# An antibody Fv against BAF nuclear assembly factor 1

Target, BAF nuclear assembly factor 1 from Osteoglossocephalai: MSSTSQKHKDFVAEPMGEKKVTALAGIGDALGKRLEDKGFDKAYVVLGQFLVLKKDEELFRDWLKDTCSANSKQQGDCYGCLREWCDSFL

Starting Fv: VH: EVQLQQSGPELVKPGASVKMSCKASGYDSDLVLINWVKQSHGKSLEWIGRIALINLEPFYNQKFKGKATLTVDKSSRTAHMELRSLTSADSALYFCVRAKIYEVGVLDYWGQGTTVTVSS VL: DILLTQSPAILSVSPGERVSFSCRASQSVSNLLHWYQQRTNGSPRLVIKYASTLVSGIPSRFSGSGSGTDFTLSINSVESEDIADYYCQQMKKKPLTFGGGTKLEIK

Predicted starting complex, target first:
């Protein structure tokens, strides 16, 4: 039933602060390094992009794919944790 | 250094509207929220709502929906709050307050406040 | 809405004494509670964030403790410049809410 990872639960439990981009669900070391190389080293920088895209799922998933080669599951996991974080705190 | 400069005091009649401003300077990113807080004579503080600079999306305390409207002129980095249908209960000191979007409700820089006085 | 109750309304102390401000939440806010100082005719100033983290530029005589529902702000040796109203504020649940404040006076 539940498919929510511990990483997801940890991320949405509190304000993200200055956590590294790898704190985001679906973003491991490989994707994290690719994001960092393009200036997305903190989770909040990815949040900025998410908000610029108006929290649109398709646009954000496409951006993540184009930017760090995220697969469909990684895209969905990252979108889901950012969306839930925003719903809880923004 | 961040600074928030608010517009001057307002004396208005019941039933009117007032629009006040909050100009931000010293920011190096759009990853901020501008919050608005009402301080009444009993020194009570009430959160009115906030607006994100990056996407101009407001969120309101339900108590102030229909009373307050939050906007931002992004080119001048000036936030505005309009209060409508004023009554004596709206007489208060109103602060704009910066928060970093990733720290959400940590209200780390406060403007000097705008006094609104509603008199018959 | 989460209610924050501050007590007492007024604290009266002599210079150099330790003082503690109490804030109680109507439900758990974990550590998502912040403290503000407001001097007469001034704007609030953030002093402690996340219950216990001292904000840069705030004197080390200030400290915060607690989690869940019971929180304390302390000044370990009160100075005249500390005369102010002190407010707690939570960010666990929208809307953001503030306590009613505690006034610090010097005897």
């Amino acid at each position: 039933m539940s498919s929510t990872s511990q990483k997801h639960k940890d991320f949405v439990a509190e304000p993200m602060g200055e956590k590294k981009v790898t704190a985001l669900a679906g973003i491991g070391d490989a994707l994290g390094k690719r994001l960092e190389d393009k200036g997305f080293d903190k989770a909040y920088v990815v949040l900025g992009q998410f908000l610029v895209l108006k929290k649109d799922e398709e646009l954000f998933r496409d951006w993540l794919k184009d930017t760090c080669s995220a697969n469909s599951k990684q895209q969905g996991d990252c979108y889901g944790c950012l969306r839930e974080w925003c719903d809880s705190f923004l | 250094e961040v600074q928030l400069q608010q517009s001057g005091p307002e004396l208005v009649k019941p039933g009117a509207s007032v629009k006040m401003s909050c100009k931000a300077s010293g920011y190096d990113s759009d990853l901020v929220l501008i919050n608005w807080v009402k301080q009444s004579h009993g020194k009570s503080l009430e959160w009115i709502g906030r607006i994100a600079l990056i996407n101009l999306e407001p969120f309101y305390n339900q108590k102030f929906k229909g009373k307050a409207t939050l906007t931002v002129d992004k080119s001048s980095r000036t936030a505005h709050m309009e209060l409508r249908s004023l009554t004596s209960a709206d007489s208060a000191l109103y602060f704009c307050v910066r928060a970093k979007i990733y720290e959400v409700g940590v209200l780390d820089y406060w403007g000097q406040g705008t006094t609104v006085t509603v008199s018959s | 809405d989460i209610l924050l109750t501050q007590s007492p309304a007024i604290l009266s102390v002599s210079p150099g004494e330790r003082v503690s401000f109490s804030c109680r939440a109507s439900q758990s806010v974990s550590n998502l509670l912040h403290w503000y100082q407001q001097r007469t005719n001034g704007s609030p100033r953030l002093v402690i964030k996340y219950a216990s983290t001292l904000v840069s530029g705030i004197p080390s005589r200030f400290s915060g403790s607690g989690s869940g529902t019971d929180f304390t702000l302390s000044i370990n040796s009160v100075e005249s410049e500390d005369i102010a109203d002190y407010y707690c504020q939570q960010m666990k649940k929208k809307p953001l809410t503030f306590g009613g404040g505690t006034k610090l006076e010097i005897k």

The site combined a target loop (Pro15 to Gly17), a helical stretch from Tyr44 to Val52 followed by Lys54 and Lys55, and the C-terminal segment from Trp85 to Leu90. Initially, CDR-H2 lay against the helix and the lysines, CDR-H3 reached from the loop to the C-terminus, and CDR-H1 and the light chain added contacts around them. Numbering is sequential along each chain rather than by an antibody scheme.

All structures and binding effects here were model predictions, and experiments might show something different. Each variant was built on, and compared with, the best design so far, called the incumbent.

## Around target Leu51, Leu90 and the Pro15 loop

Heavy-chain A52L left predicted binding about unchanged, and the starting design remained the incumbent. This CDR-H2 alanine had no consistent target contact, whereas leucine reached target Leu51 and Leu90. However, heavy-chain Arg50 and Ile101 stopped packing against Leu90, so the added bulk may have mostly displaced existing contacts.

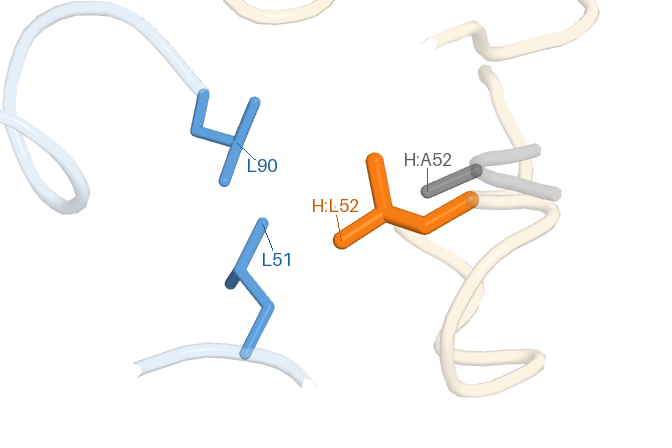
Heavy-chain A52L beside target Leu51 and Leu90, with the old side chain in gray, the new one in orange and target residues in blue. Each close-up shows one of several predicted models, with close polar atoms joined by dashes; the text goes by what most predictions agree on, which may be fewer bonds.

Heavy-chain P58T + light-chain M91N gave a predicted gain and became the incumbent. Position 58 in CDR-H2 had no lasting target contact as either residue. In CDR-L3, methionine had rested on target Pro15, while the shorter, polar asparagine only grazed Pro15 and Phe89. Heavy-chain Arg50 also lost its hydrogen bond to the target Phe89 backbone. These contacts did not explain the gain, and neither substitution could be credited alone.

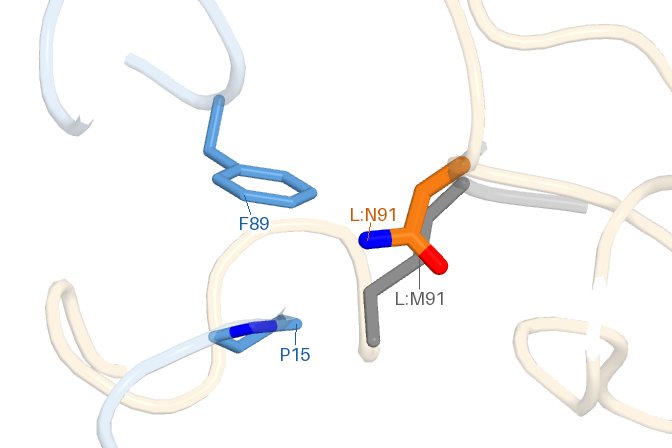
Light-chain M91N with target Pro15 and Phe89.

With heavy-chain Y102M in CDR-H3, the modelled interaction got stronger, and the substitution was carried forward. Methionine kept tyrosine's backbone hydrogen bond to target Gly17 and its packing against Gly17 and Tyr44, giving up only the contact with Glu18. The aromatic ring was evidently dispensable, though the contacts did not show why methionine did better.

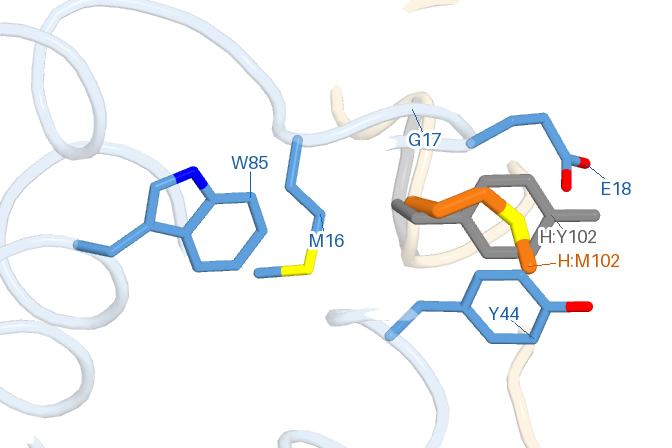
Heavy-chain Y102M near target Met16, Gly17, Glu18 and Tyr44.

Heavy-chain F59Y made no appreciable difference to predicted binding and was not kept. Both rings merely brushed target Leu90 from CDR-H2, and the added hydroxyl found no target partner.

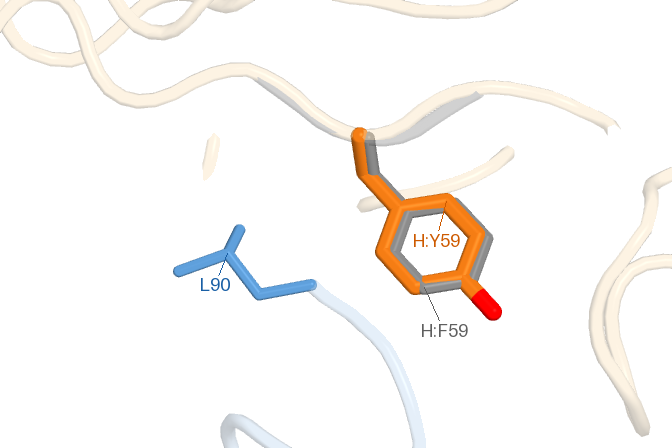
Heavy-chain F59Y next to target Leu90.

## The Leu51 helix and the C-terminal backbone

Heavy-chain N55D + light-chain K94V caused a large predicted loss and was discarded. In the incumbent, heavy-chain Asn55 hydrogen-bonded to the backbone of target Leu51 and packed against Leu51 and Lys54. Aspartate, which lacks the amide donor, hardly touched either, and the nearby salt bridge from heavy-chain Glu57 to target Lys55 disappeared. Light-chain Lys94 had bonded to the backbone of target Asp87 and Leu90 and lain against Phe89 and Leu90, whereas valine made no stable contact. Both substitutions removed hydrogen-bond donors, so either or both could have been responsible.

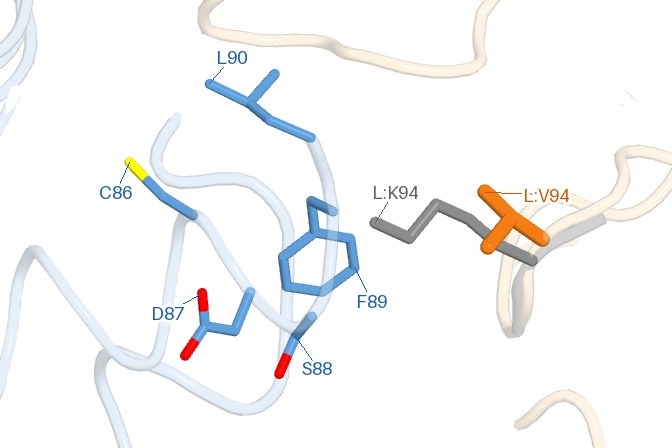
Light-chain K94V beside the target segment from Cys86 to Leu90.

Predicted binding was reduced by heavy-chain I54L, so isoleucine stayed. Leucine covered the same target residues, Gly48, Leu51 and Val52, but neighboring heavy-chain Asn55 lost its hydrogen bond to Leu51 and its contact with Lys54. Moving the side-chain branch away from the backbone may have shifted how CDR-H2 sat on the helix.

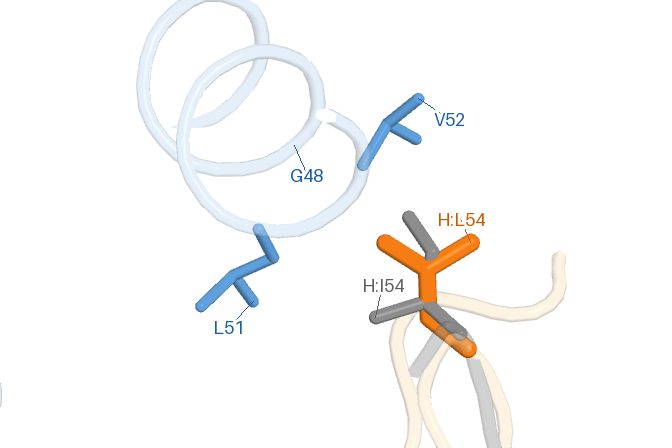
Heavy-chain I54L against target Gly48, Leu51 and Val52.

For heavy-chain I34F + I54V, the modelled interaction was about as strong as before, and the incumbent stood. Position 34 in CDR-H1 had no regular target contact with either side chain. Valine at 54 retained only target Leu51, and heavy-chain Ile101 came away from Leu90. Valine shares isoleucine's branching near the backbone, which might explain why it was tolerated where leucine was not, although a compensating effect of I34F could not be excluded.

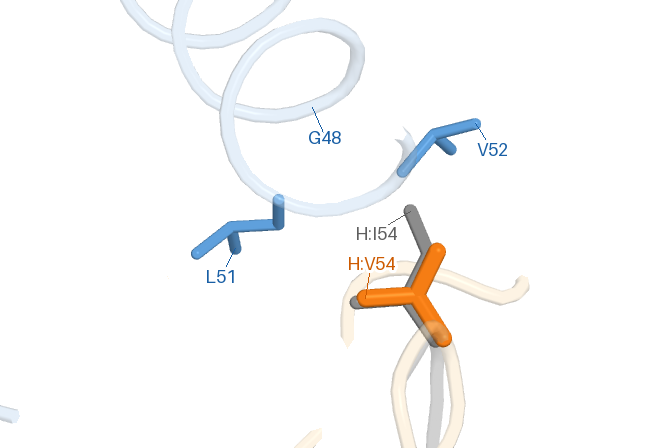
Heavy-chain I54V with target Gly48, Leu51 and Val52.

## CDR-H3 between the loop and the C-terminus

Heavy-chain V104P improved predicted binding and became the new incumbent. Valine had packed against target Pro15, Trp85 and Phe89, and proline kept these while adding Leu90. Heavy-chain Ile101 meanwhile moved from target Leu47 to Leu51. Proline's compact, nonpolar ring plausibly suited this hydrophobic patch, and its restricted backbone may have held CDR-H3 in a favorable shape.

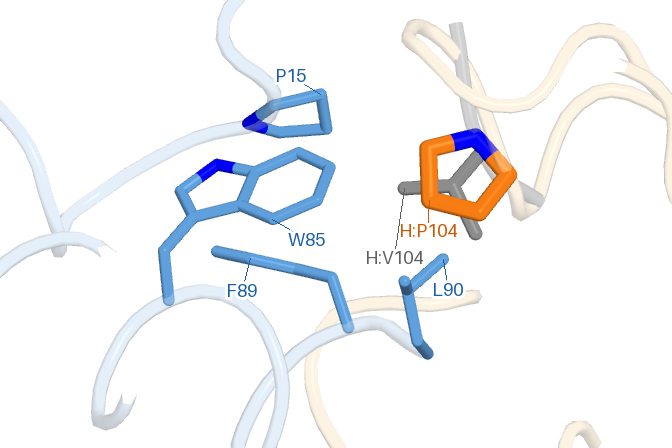
Heavy-chain V104P among target Pro15, Trp85, Phe89 and Leu90.

The modelled interaction got weaker with heavy-chain P104I, and proline was retained. Isoleucine touched the same target residues, Leu90 included, while heavy-chain Ile101 returned from Leu51 to Leu47. Reaching Leu90 was therefore not enough, which suggested that proline's advantage lay in its shape or backbone constraint.

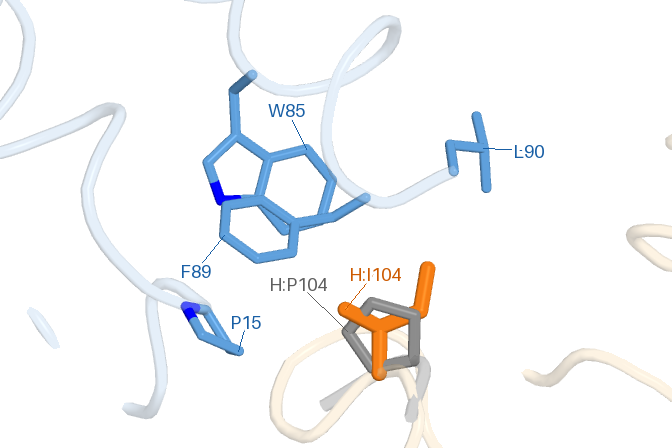
Heavy-chain P104I among target Pro15, Trp85, Phe89 and Leu90.

Heavy-chain E103Y + P104Y sharply reduced predicted binding and was dropped. Tyrosine at 103 packed on target Gly17, where glutamate had only skimmed Pro15 and Gly17, and heavy-chain Met102 gained a backbone hydrogen bond to Met16. Tyrosine at 104, however, lost target Pro15 and Trp85, keeping Phe89 and Leu90. It may have been too large for proline's place, though the paired substitution left the cause uncertain.

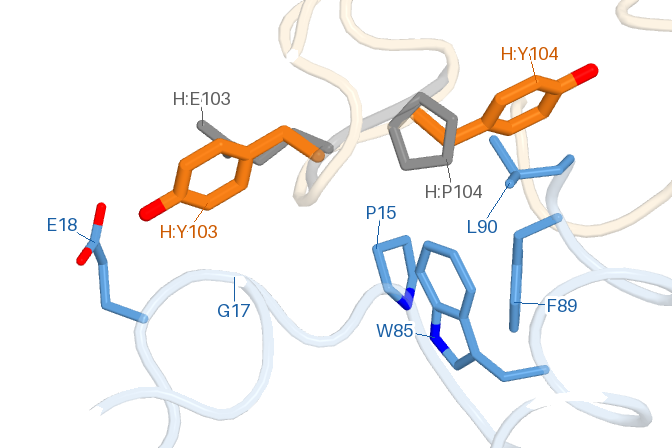
Heavy-chain E103Y + P104Y with target Pro15, Gly17, Trp85, Phe89 and Leu90.

A large predicted loss followed heavy-chain I101F + M102S, which was not adopted. Isoleucine had spanned target Leu51 and Leu90, whereas phenylalanine lay on Leu47 and Leu51. Serine kept methionine's contacts with target Gly17 and Tyr44 and added a backbone hydrogen bond to Met16. A poorly fitting ring at 101 or too little side chain at 102 could have been the cause, but the variant did not separate them.

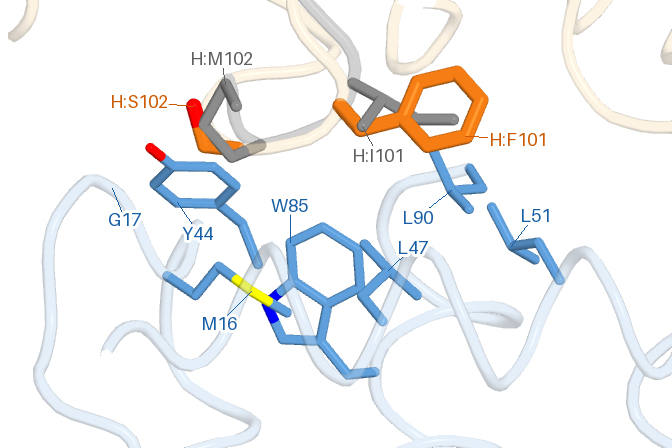
Heavy-chain I101F + M102S near target Met16, Gly17, Tyr44, Leu47, Leu51 and Leu90.

Heavy-chain M102W was roughly neutral for predicted binding, so methionine remained. Tryptophan preserved the backbone hydrogen bond to target Gly17 and the packing on Gly17 and Tyr44. Since so large a ring was accommodated, bulk alone was unlikely to explain tyrosine's earlier disadvantage.

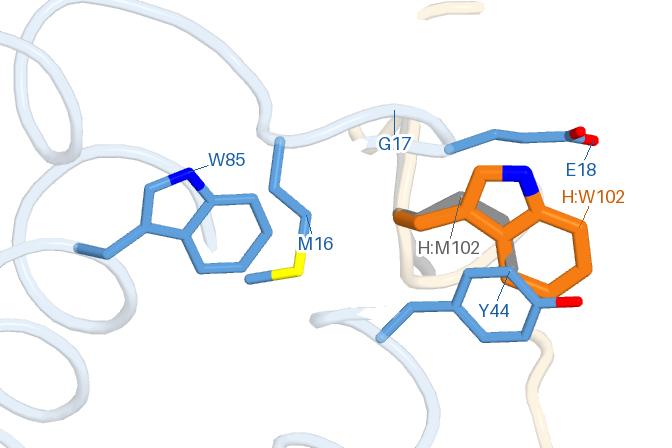
Heavy-chain M102W near target Gly17, Glu18 and Tyr44.

## Polar contacts around the site

With heavy-chain L33M + N55W, the modelled interaction got much weaker, and the incumbent was kept. Methionine at 33 in CDR-H1 packed against target Leu90, as leucine had. Tryptophan at 55 still touched target Leu51 but lost asparagine's hydrogen bond and its contact with Lys54, and heavy-chain Ile54 lost its packing on Gly48, Leu51 and Val52. The bulky ring probably lifted CDR-H2 off the helix, although L33M was not tested separately.

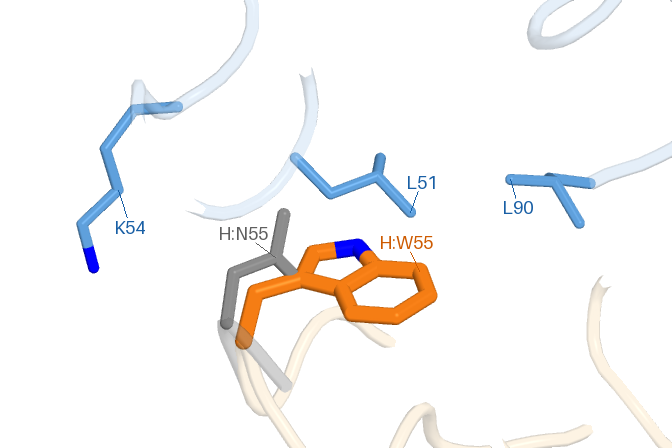
Heavy-chain N55W with target Leu51, Lys54 and Leu90.

Predicted binding was essentially unchanged by heavy-chain R50P, which was not carried forward. Arginine in CDR-H2 had packed against target Leu90 and hydrogen-bonded to its backbone, while proline scarcely reached it. Either those contacts contributed little, or a new backbone hydrogen bond between heavy-chain Met102 and target Met16 offset their loss.

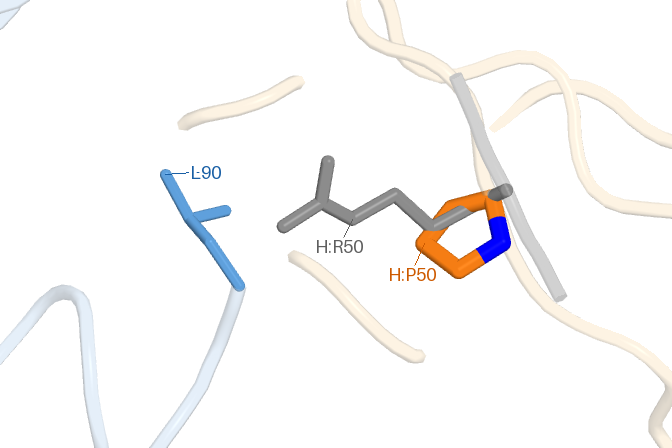
Heavy-chain R50P beside target Leu90.

Light-chain N91H brought neither a predicted gain nor a loss, and asparagine stayed. Histidine packed against target Phe89 and hydrogen-bonded to its backbone, where asparagine had made only glancing contact with Pro15 and Phe89. The bond may have done little more than repay the cost of taking polar groups out of water.

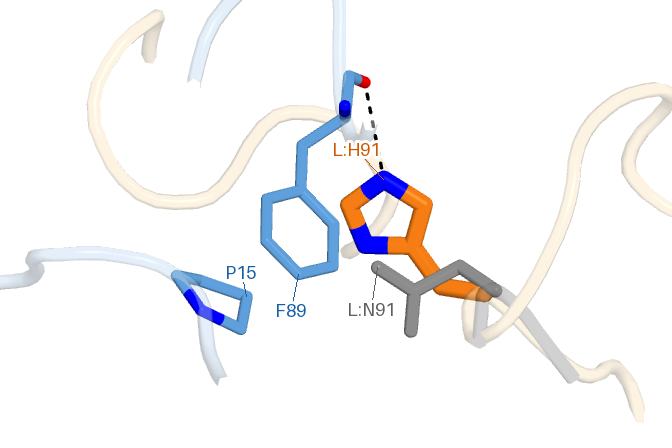
Light-chain N91H with target Pro15 and Phe89.

The modelled interaction held steady with light-chain K94R, leaving the incumbent in place. Arginine reproduced lysine's hydrogen bonds to the backbone of target Asp87 and Leu90 and its packing on Leu90. Either long, positively charged donor appeared to suit the backbone oxygens at the end of this helix.

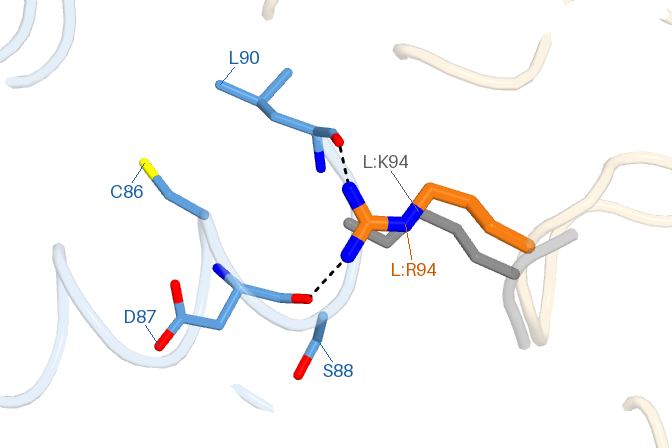
Light-chain K94R beside target Asp87, Ser88 and Leu90.

Heavy-chain M102E left predicted binding about the same and was not kept. Glutamate maintained the backbone hydrogen bond to target Gly17 and the packing on Gly17 and Tyr44, despite bringing its negative charge close to target Glu18. This tolerance suggested that the position worked largely through its backbone and the nearest part of its side chain.

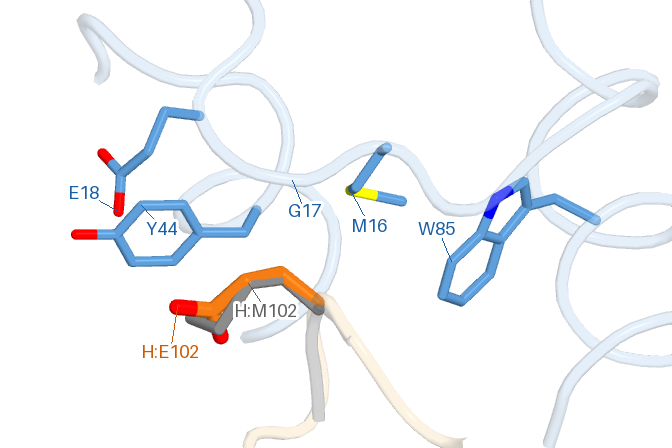
Heavy-chain M102E near target Gly17, Glu18 and Tyr44.

## The whole interface

The best design carried heavy-chain P58T + Y102M + V104P and light-chain M91N. Its predicted binding was much improved over the start, and its interface was modelled with confidence.

Final Fv: VH: EVQLQQSGPELVKPGASVKMSCKASGYDSDLVLINWVKQSHGKSLEWIGRIALINLETFYNQKFKGKATLTVDKSSRTAHMELRSLTSADSALYFCVRAKIMEPGVLDYWGQGTTVTVSS VL: DILLTQSPAILSVSPGERVSFSCRASQSVSNLLHWYQQRTNGSPRLVIKYASTLVSGIPSRFSGSGSGTDFTLSINSVESEDIADYYCQQNKKKPLTFGGGTKLEIK

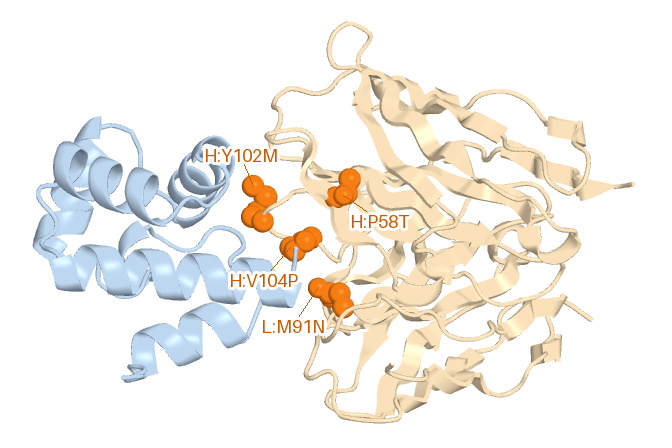
The final complex, with the target in pale blue, the binder in pale orange and side chains that differ from the start as orange spheres.

In CDR-H3, the predictions favored proline at heavy-chain 104, against target Pro15, Trp85, Phe89 and Leu90, with Ile101 spanning Leu51 and Leu90. Heavy-chain 102 bonded through its backbone to target Gly17 with every residue tried. Methionine was preferred there to tyrosine, and tryptophan and glutamate did about as well as methionine. Heavy-chain Leu31 on target Tyr44, heavy-chain Leu33 on Leu90 and light-chain Leu32 on Pro15 completed the nonpolar contacts.

Along the target helix, the favored arrangement was a beta-branched hydrophobic residue at heavy-chain 54, a small amide donor at 55 for the Leu51 backbone, and Glu57 paired with target Lys55. The target's C-terminal backbone was suited by lysine or arginine at light-chain 94. Heavy-chain 50, 52 and 59 and light-chain 91 tolerated the single substitutions tried, and extra contacts there brought no predicted gain.

The predictions argued against leucine at heavy-chain 54 and isoleucine at 104. On the less direct evidence of paired substitutions, they also disfavored aspartate or tryptophan at heavy-chain 55, valine at light-chain 94, and the heavy-chain combinations E103Y + P104Y and I101F + M102S.